Antibody Fv design against LsrG

The target was the autoinducer-2 (AI-2) modifying protein LsrG from Enterobacteriaceae, modelled with this sequence: MHVTLVEINVHEDKIDEFIEVFRQNHLGSVQEEGNLRFDVLQDPEVNSRFYIYEAYKDEDAVAFHKTTPTTKPVSRNWNL

The starting Fv, with its heavy chain (HC) and light chain (LC) each numbered sequentially, was: VH: QVQLQQSGPEDVKPGASVKISCKASGYSFSSSYTTTNWVKQSPGKGLEWLAHILLSGNTYYNPSLKSRATLTVDKSSSTVYLELRSLTSEDSSVYYCARIVYSGGNHRLAYWGQGTTVTVSS VL: DIVMTQTPSSLPVSLGDQASISCRSSQSLDEFLGFYFLEWYLQKPGQSPKLLIYKASTRASGVPDRFSGSGSGTDFTLKISRVEAEDLGIYYCFQGSNLPFTFGAGTKLELK

Folding the sequences together gives this model.
């Protein structure tokens, strides 16, 4: 099982866009056979700070995830 | 004030294609990512979600469309298009576009087009 | 596909009554940011649907406080504390948590 936790700090002007982009990424990711979890979390005290909790069956499932169309919009710098 | 304006009614024969437009006015499709949804309403069947598209062009389709639909976006005109192919009488319905946008963290703004009637008749 | 079952299909009321509409999903809905994307819409004759409630319990802007939503997991409820004439129409629940997204079949709120 491969697990990652990623912290993302989002510029205030991009929070609504970030939420929708990562909602799309969540929806695509949870349909992948090798995906076990894809959670988007928001810090309750710092509304611009988010965490992505991901779990996959193995490294092949992670590699597959990285090739999907839903992951391409999320590879931008959100803190600009 | 945001308004979604859809293209006018379509009267077509079985096997044809239609392309329905949904244009936003009073709001620029700026760099913000917003999702446009398409919803079908047949008499007696209620509402069916069909598909959605981001301004990035990223799309998801209801499998019930059997790959007969294509969504596209024209950012310069703030217009989203739904193309439906290989139409049958079962496709005769009203088609809505809708946008749901989070603003200020806790609000959800929902904008719906007026609907486009598609009639498929032999 | 997740089936959203609304009950009742028709709800006759008198003005001023409390109304309650149930929506049950065939499986537990996925959460996003700790919320269910469970929504309630009202459609009046000849009009587009109008959003009333999102995230199961949050009222959309401009929606009167007589509307309230609740629920979690598989069981969701819309309540109207005192029905007014402008509340008549067809109510739909909608899940945006799991693809493909699905609507309930609708509940017609109508005068007795």
């Amino acid at each position: 099982m491969h697990v990652t936790l990623v912290e993302i700090n989002v510029h205030e002007d991009k929070i609504d866009e970030f939420i929708e982009v990562f909602r799309q990424n969540h929806l695509g990711s949870v349909q992948e056979e090798g995906n076990l979890r894809f959670d988007v979390l928001q810090d309750p005290e710092v509304n611009s700070r988010f965490y992505i909790y991901e779990a996959y069956k193995d490294e092949d499932a992670v590699a597959f995830h990285k090739t999907t169309p839903t992951t391409k919009p999320v590879s931008r710098n959100w803190n600009l | 004030q945001v308004q979604l304006q859809q293209s006018g009614p379509e009267d077509v024969k079985p096997g044809a294609s239609v392309k329905i437009s949904c244009k936003a006015s009073g709001y620029s499709f700026s760099s913000s990512y917003t999702t446009t949804n398409w919803v079908k309403q047949s008499p007696g069947k209620g509402l069916e979600w069909l598909a959605h598209i981001l301004l990035s062009g990223n799309t998801y389709y209801n499998p019930s469309l059997k790959s007969r639909a294509t969504l596209t976006v024209d950012k310069s005109s703030s217009t989203v298009y739904l193309e439906l192919r290989s139409l049958t009488s079962e496709d005769s319905s009203v088609y809505y576009c809708a946008r749901i946008v989070y603003s200020g963290g806790n609000h959800r703004l929902a904008y719906w087009g007026q609907g486009t009637t598609v009639t498929v008749s032999s | 596909d997740i089936v959203m079952t609304q009950t009742p299909s028709s709800l006759p009321v008198s003005l001023g009554d409390q109304a309650s509409i149930s929506c049950r999903s065939s499986q537990s809905l996925d959460e996003f940011l700790g919320f269910y994307f469970l929504e309630w819409y009202l459609q009046k004759p000849g009009q587009s649907p109008k959003l009333l409630i999102y995230k199961a319990s949050t009222r959309a802007s401009g929606v009167p406080d007589r509307f309230s939503g609740s629920g979690s997991g598989t069981d969701f409820t819309l309540k109207i504390s005192r029905v007014e004439a402008e509340d008549l129409g067809i109510y739909y629940c909608f899940q945006g948590s799991n693809l493909p997204f699905t609507f309930g079949a609708g509940t017609k709120l109508e005068l007795k």

All structures and binding outcomes here came from computational prediction, and none was measured.

Candidate 1. The predicted affinity conferred by HC histidine 52 to arginine and LC glycine 96 to arginine trailed that of the starting design. HC His52 had hydrogen-bonded to target Gln24, and the backbone of LC Gly96 to target Arg23. The variant could not be placed on the target with confidence, so its contacts were unknown. A long, positive side chain beside target Arg23 may have brought crowding and repulsion, but either change could have been responsible.

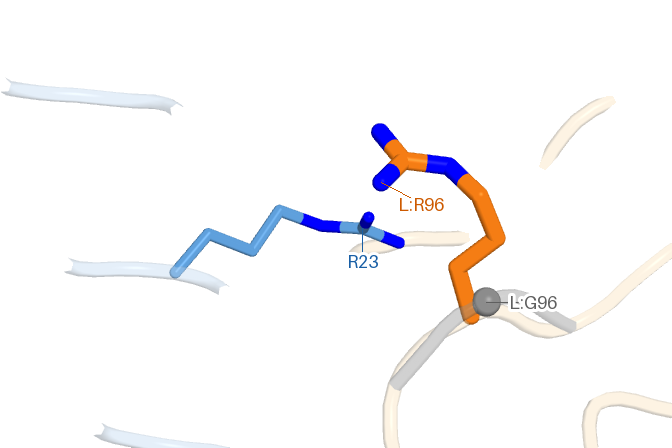
LC glycine 96 to arginine, overlaid on the earlier pose near target Arg23, with the old side chain gray, the new one orange and target residues blue. These views use one predicted model apiece and draw its polar contacts as dashes; the discussion ignores those that don't recur across predictions.

Candidate 2. HC tyrosine 102 to lysine and LC serine 97 to glutamate, applied to the starting design, yielded a much looser predicted binder. HC Tyr102 had packed against target Asp16 and Ile19, while LC Ser97 only grazed target Leu27. No reliable pose emerged. Lysine might have paired with the aspartate, but it gave up a broad aromatic surface, and the glutamate put a charge near a hydrophobic residue. Either could have been costly.

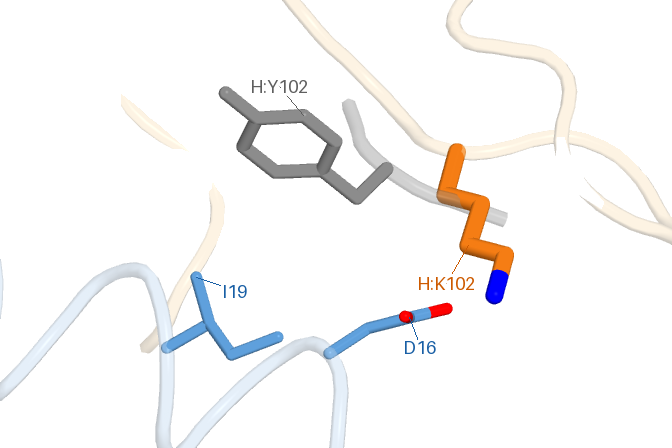
HC tyrosine 102 to lysine, overlaid on the earlier pose with target Asp16 and Ile19.

Candidate 3. Binding was evaluated for HC glycine 104 to phenylalanine with LC serine 97 to glutamate, which together hurt predicted binding. HC Gly104 had lain at the edge of target Asp16, and LC Ser97 at the edge of target Leu27. Again the pose was uncertain. The glutamate, shared with candidate 2, was a natural suspect, although it was never tried alone and a bulky ring in CDR-H3 may also have interfered.

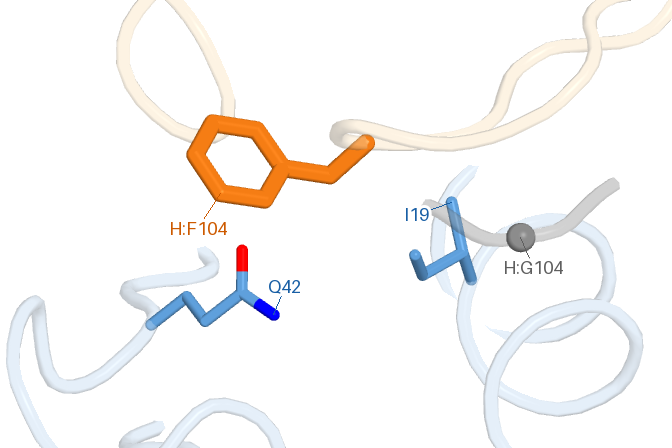
HC glycine 104 to phenylalanine, overlaid on the earlier pose with target Ile19 and Gln42.

Candidate 4. The variant with HC tyrosine 33 to lysine and HC leucine 54 to phenylalanine, modelled in complex with the target, seemed no different as a binder. HC Tyr33 had packed on target Glu17 and Val21, whereas lysine found no lasting contact. HC Phe54 lay against target Gln24 as leucine had. That glutamine lost its hydrogen bond to HC His52 but gained one to HC Ser56, plus packing from HC Asn58, which may have offset the losses. Neither change was kept.

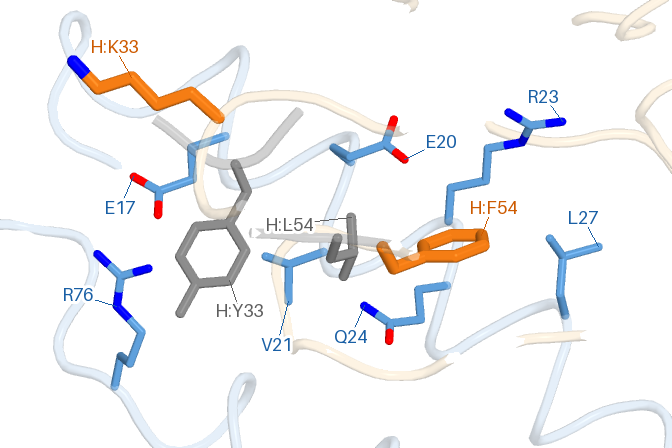
HC tyrosine 33 to lysine and HC leucine 54 to phenylalanine, with target residues including Glu17, Val21 and Gln24.

Candidate 5. The variant with HC valine in place of tyrosine 33 and LC leucine 33 changed to asparagine was predicted to bind about as well as the starting design. HC Val33 kept the contacts with target Glu17 and Val21 and added Glu20. LC Leu33 had packed on target Ile19, Val40, Leu41 and Phe50. Asparagine retained its backbone-to-backbone hydrogen bond with Val40 but packed only on target Gln42. Elsewhere, the bond from HC His52 to target Gln24 disappeared, while HC Asn106 bonded to the backbone of target Glu12 and Ile15, and HC Tyr102 reached target Glu17. These gains perhaps balanced the lost hydrophobic packing, and the starting design stayed in place.

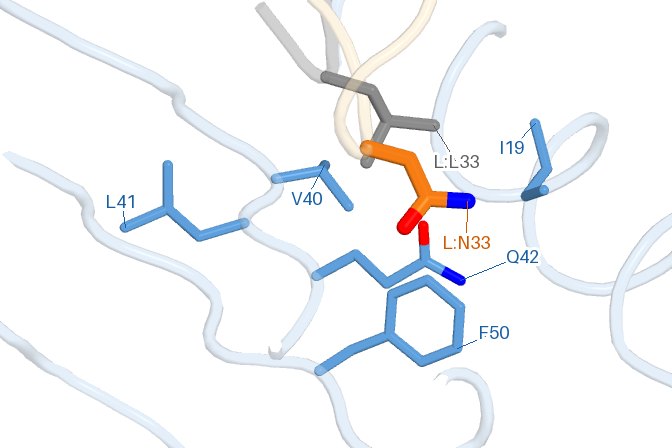
LC leucine 33 to asparagine, with target Ile19, Val40, Leu41, Gln42 and Phe50.

Candidate 6. The computed affinity conferred by HC glycine 104 to asparagine and LC leucine 99 to tyrosine roughly equalled that of the starting design. HC Asn104 made no consistent contact, where glycine had brushed target Asp16. LC Tyr99 kept leucine's packing on target Leu27 but lost target Gln31, suggesting that covering Leu27 was the more useful role. The changes were not carried forward.

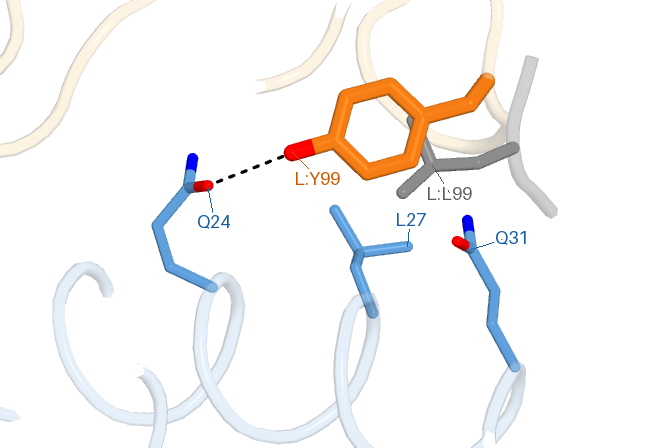
LC leucine 99 to tyrosine, with target Gln24, Leu27 and Gln31.

Candidate 7. HC glycine 105 to tyrosine and LC leucine 33 to methionine, applied together, yielded a tighter predicted binder. HC Gly105 had grazed target Asp16, and tyrosine instead lightly touched target Ile19 and Gln42. LC Met33 kept the packing on target Ile19, Val40 and Phe50, exchanged Leu41 for Gln42, and lost the backbone bond to Val40. A flexible, nonpolar side chain plausibly suited this patch between helix and strands, though the credit could not be divided between the changes. This became the best design so far.

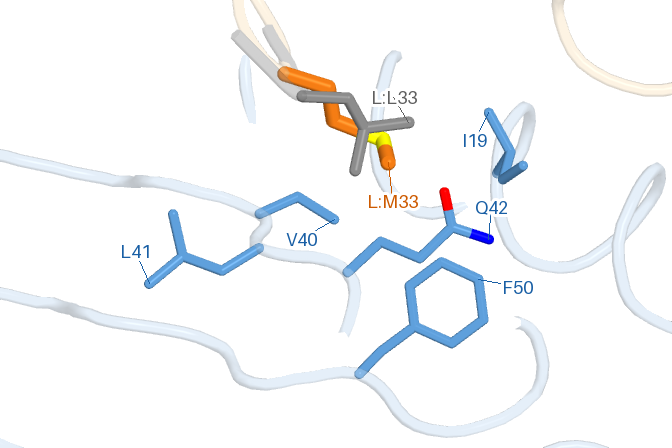
LC leucine 33 to methionine, with target Ile19, Val40, Leu41, Gln42 and Phe50.

Candidate 8. Binding was evaluated for HC glycine 104 to lysine with LC aspartate 30 to leucine, which neither helped nor hurt in the prediction. In candidate 7, the backbone of HC Gly104 had hydrogen-bonded to target Asp16. Lysine held no stable contact, despite its complementary charge. LC Leu30 packed on target Val30, where aspartate had only skimmed target His26 and Val30, and HC Tyr33 gained contact with target Pro73. The added packing may have cancelled the lost bond, and candidate 7 was retained.

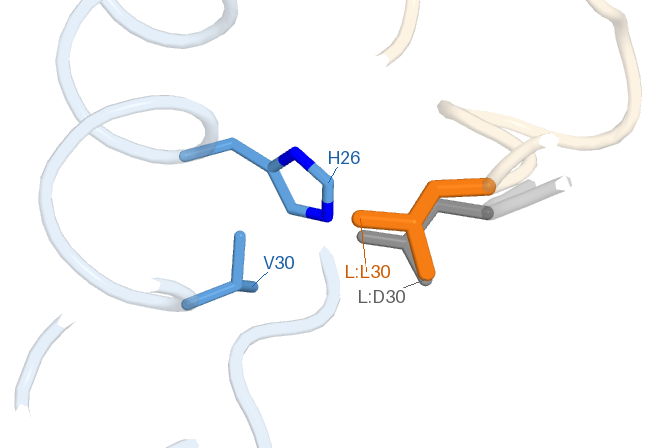
LC aspartate 30 to leucine, with target His26 and Val30.

Candidate 9. The variant with LC threonine 58 to asparagine and LC asparagine 98 to glutamate, modelled on the target, appeared a much weaker binder than the best design so far. LC position 58, in CDR-L2, had no persistent target contact in either form, and LC position 98 just brushed target Leu27 in both. The contacts did not explain the drop, although this was another acidic residue introduced into CDR-L3 near Leu27.

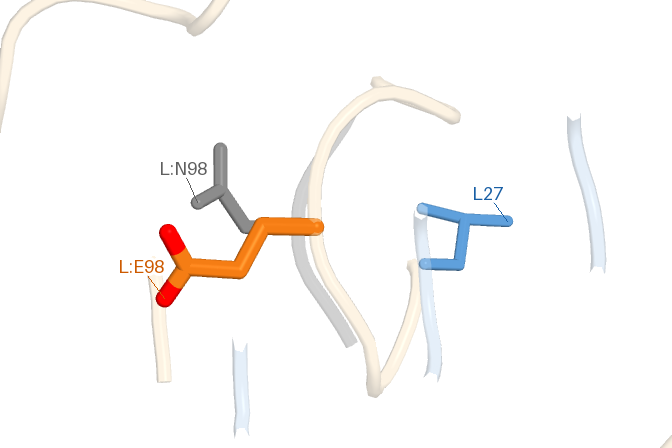
LC asparagine 98 to glutamate, with target Leu27.

Candidate 10. The variant with HC tyrosine 60 to arginine and HC serine 103 to tyrosine was predicted to bind better than candidate 7. By this stage HC Tyr60 made only marginal contact with target Gln24, Gly28 and Thr70. Arginine, long and rich in hydrogen-bond donors, bonded to both the backbone and side chain of Gln24. HC Tyr103 had no regular contact, where serine had grazed target Asp16. The contacts pointed to the arginine, but it was not tested alone. Both changes entered the best design so far.

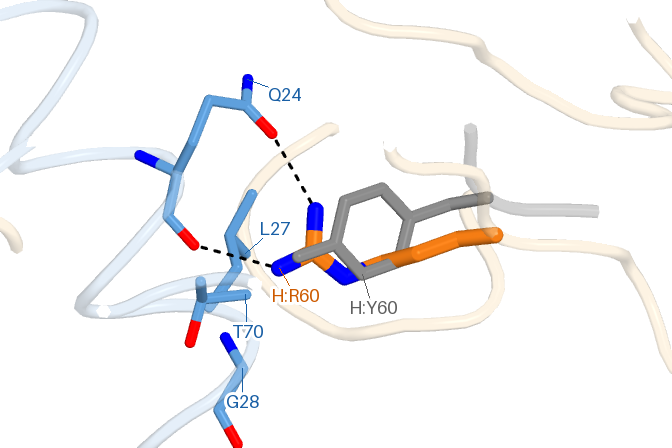
HC tyrosine 60 to arginine, with target Gln24, Leu27, Gly28 and Thr70.

Candidate 11. The predicted affinity conferred by LC phenylalanine 37 to histidine and LC glycine 96 to aspartate fell far below that of the best design so far. LC His37 packed on target Arg23 as phenylalanine had. LC Asp96 kept the backbone hydrogen bond to Arg23 and added a salt bridge, so the contacts alone looked favorable. Possibly the cost of stripping water from the aspartate, or the smaller and more polar ring, outweighed the charge pairing.

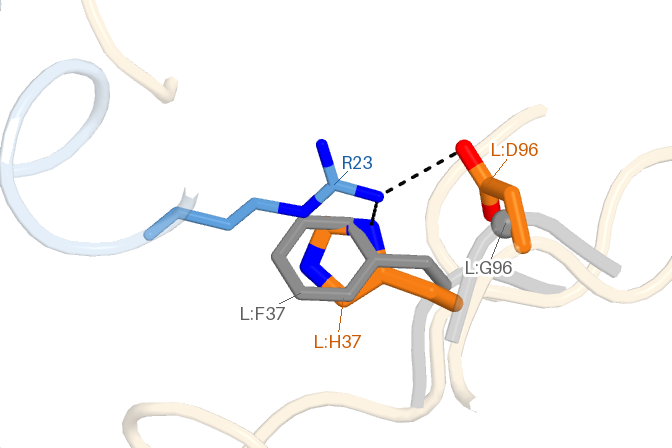
LC glycine 96 to aspartate and LC phenylalanine 37 to histidine, with target Arg23.

Candidate 12. LC aspartate 30 to histidine and LC glycine 96 to alanine, applied to candidate 10, yielded a tighter binder in the model. LC His30 packed on target Val30, which aspartate had hardly reached, and LC Ala96 preserved the backbone bond to target Arg23. In addition, the backbone of LC Glu31 bonded to target His26, LC Phe32 extended onto target Ile19, and HC Thr35 recovered its starting hydrogen bond to target Glu20. Histidine may have seated CDR-L1 more closely, and alanine may have steadied CDR-L3 without crowding it. The pair was adopted into the best design so far.

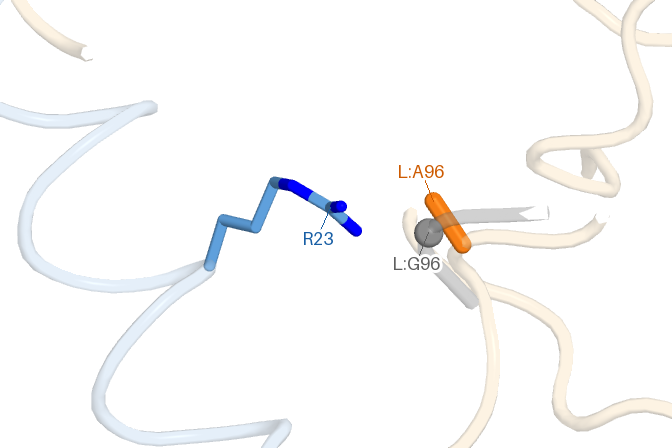
LC glycine 96 to alanine, with target Arg23.

Candidate 13. Binding was evaluated for HC tyrosine 33 to isoleucine with HC glycine 104 to serine, which left predicted binding about level. HC Tyr33 no longer had a dependable contact, whereas isoleucine packed on target Asp16, Glu17 and Glu20. HC Ser104 grazed target Asp16 as glycine had. HC Thr35 lost its bond to target Glu20, and nonpolar packing on acidic residues probably offered little in return. Candidate 12 was retained.

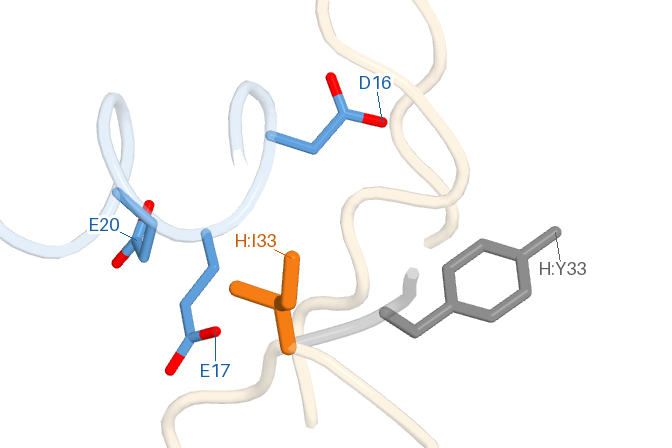
HC tyrosine 33 to isoleucine, with target Asp16, Glu17 and Glu20.

Candidate 14. The variant with HC leucine 54 to valine and LC phenylalanine 32 to leucine, modelled in the complex, seemed a weaker binder than the best design so far. The shorter HC Val54 scarcely reached target Gln24, on which leucine had packed. LC Phe32 had contacted target Ile19, Phe22, Arg23, His26 and Val40, and leucine lost the first two while adding Asp39. The pose shifted, bringing HC Tyr102 onto target Asp16, Glu17 and Glu20 but breaking the contacts of HC Thr35, LC His30 and LC Glu31. The ring may have been needed to fill this site and hold the orientation.

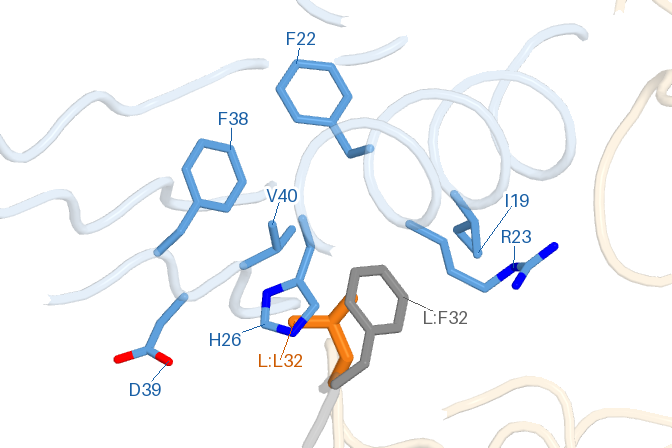
LC phenylalanine 32 to leucine, with target residues including Ile19, Phe22, Arg23, His26 and Val40.

Candidate 15. The variant with LC phenylalanine 32 to valine and LC leucine 99 to isoleucine was predicted to bind far worse than the best design so far. LC Val32 retained only faint contact with target His26 and Val40. LC Ile99 kept target Leu27 but lost Gln31. The pose moved again, with the same three contacts lost as in candidate 14. HC Tyr102 packed on target Asp16 and Glu20, and LC Met33 formed a backbone bond with target Val40, evidently without compensating. The larger drop with a smaller residue was consistent with a need for bulk at LC position 32, though each candidate carried a second change.

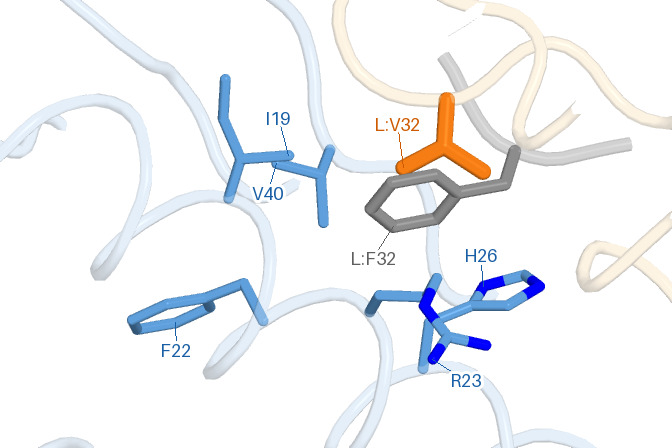
LC phenylalanine 32 to valine, with target Ile19, Phe22, Arg23, His26 and Val40.

Candidate 16. The predicted affinity conferred by HC arginine 60 to phenylalanine and HC tyrosine 105 to serine trailed that of the best design so far. Phenylalanine, which has no side-chain donors, gave up both bonds to target Gln24 and packed on target Thr70 instead. HC Tyr105 had by now formed a hydrogen bond to target Gln42, and serine was apparently too short to keep contact. Either loss could have accounted for the result.

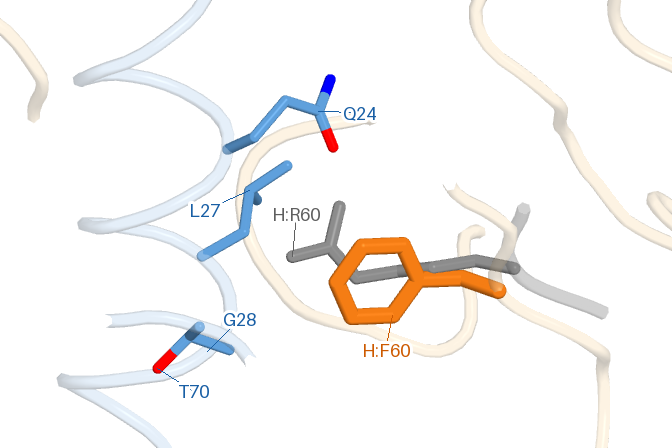
HC arginine 60 to phenylalanine, with target Gln24, Leu27, Gly28 and Thr70.

Candidate 12 was the best design overall, with a confidently modelled interface and predicted binding far better than at the start. It carried HC Arg60, Tyr103 and Tyr105, and LC His30, Met33 and Ala96.

Its sequence was: VH: QVQLQQSGPEDVKPGASVKISCKASGYSFSSSYTTTNWVKQSPGKGLEWLAHILLSGNTRYNPSLKSRATLTVDKSSSTVYLELRSLTSEDSSVYYCARIVYYGYNHRLAYWGQGTTVTVSS VL: DIVMTQTPSSLPVSLGDQASISCRSSQSLHEFMGFYFLEWYLQKPGQSPKLLIYKASTRASGVPDRFSGSGSGTDFTLKISRVEAEDLGIYYCFQASNLPFTFGAGTKLELK

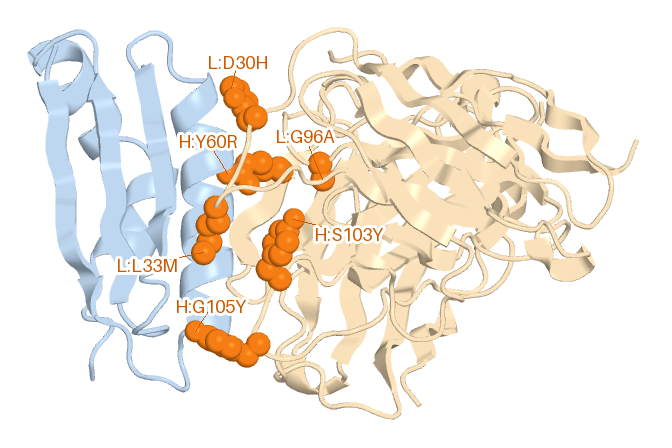
The whole final complex, with the target pale blue, the binder pale orange and side chains that differ from the start as orange spheres.

The predictions favored a binder with a nonpolar LC core laid along the target helix around Arg23 and the neighbouring strands. That meant a large aromatic at LC 32 against target Ile19, Phe22, Arg23, His26 and Val40, and methionine at LC 33 against target Ile19, Val40 and Phe50. Target Leu27 was covered by LC Leu99 and Phe101, and target Val30 by LC His30. Target Arg23 was best met by the LC Phe37 ring and a backbone hydrogen bond from a small, uncharged residue at LC 96.

Around this core, the models favored hydrogen-bond donors with sufficient reach: HC Arg60 to target Gln24, supported by packing from HC Leu54, HC Tyr105 to target Gln42, and HC Thr35 to target Glu20. HC 33 and 104 accepted several substitutions without net predicted gain. The changes to avoid were smaller side chains at LC 32, charged residues at LC 96 to 98, and removal of the donors at HC 60 and 105, with the caveat that each was seen only as part of a pair.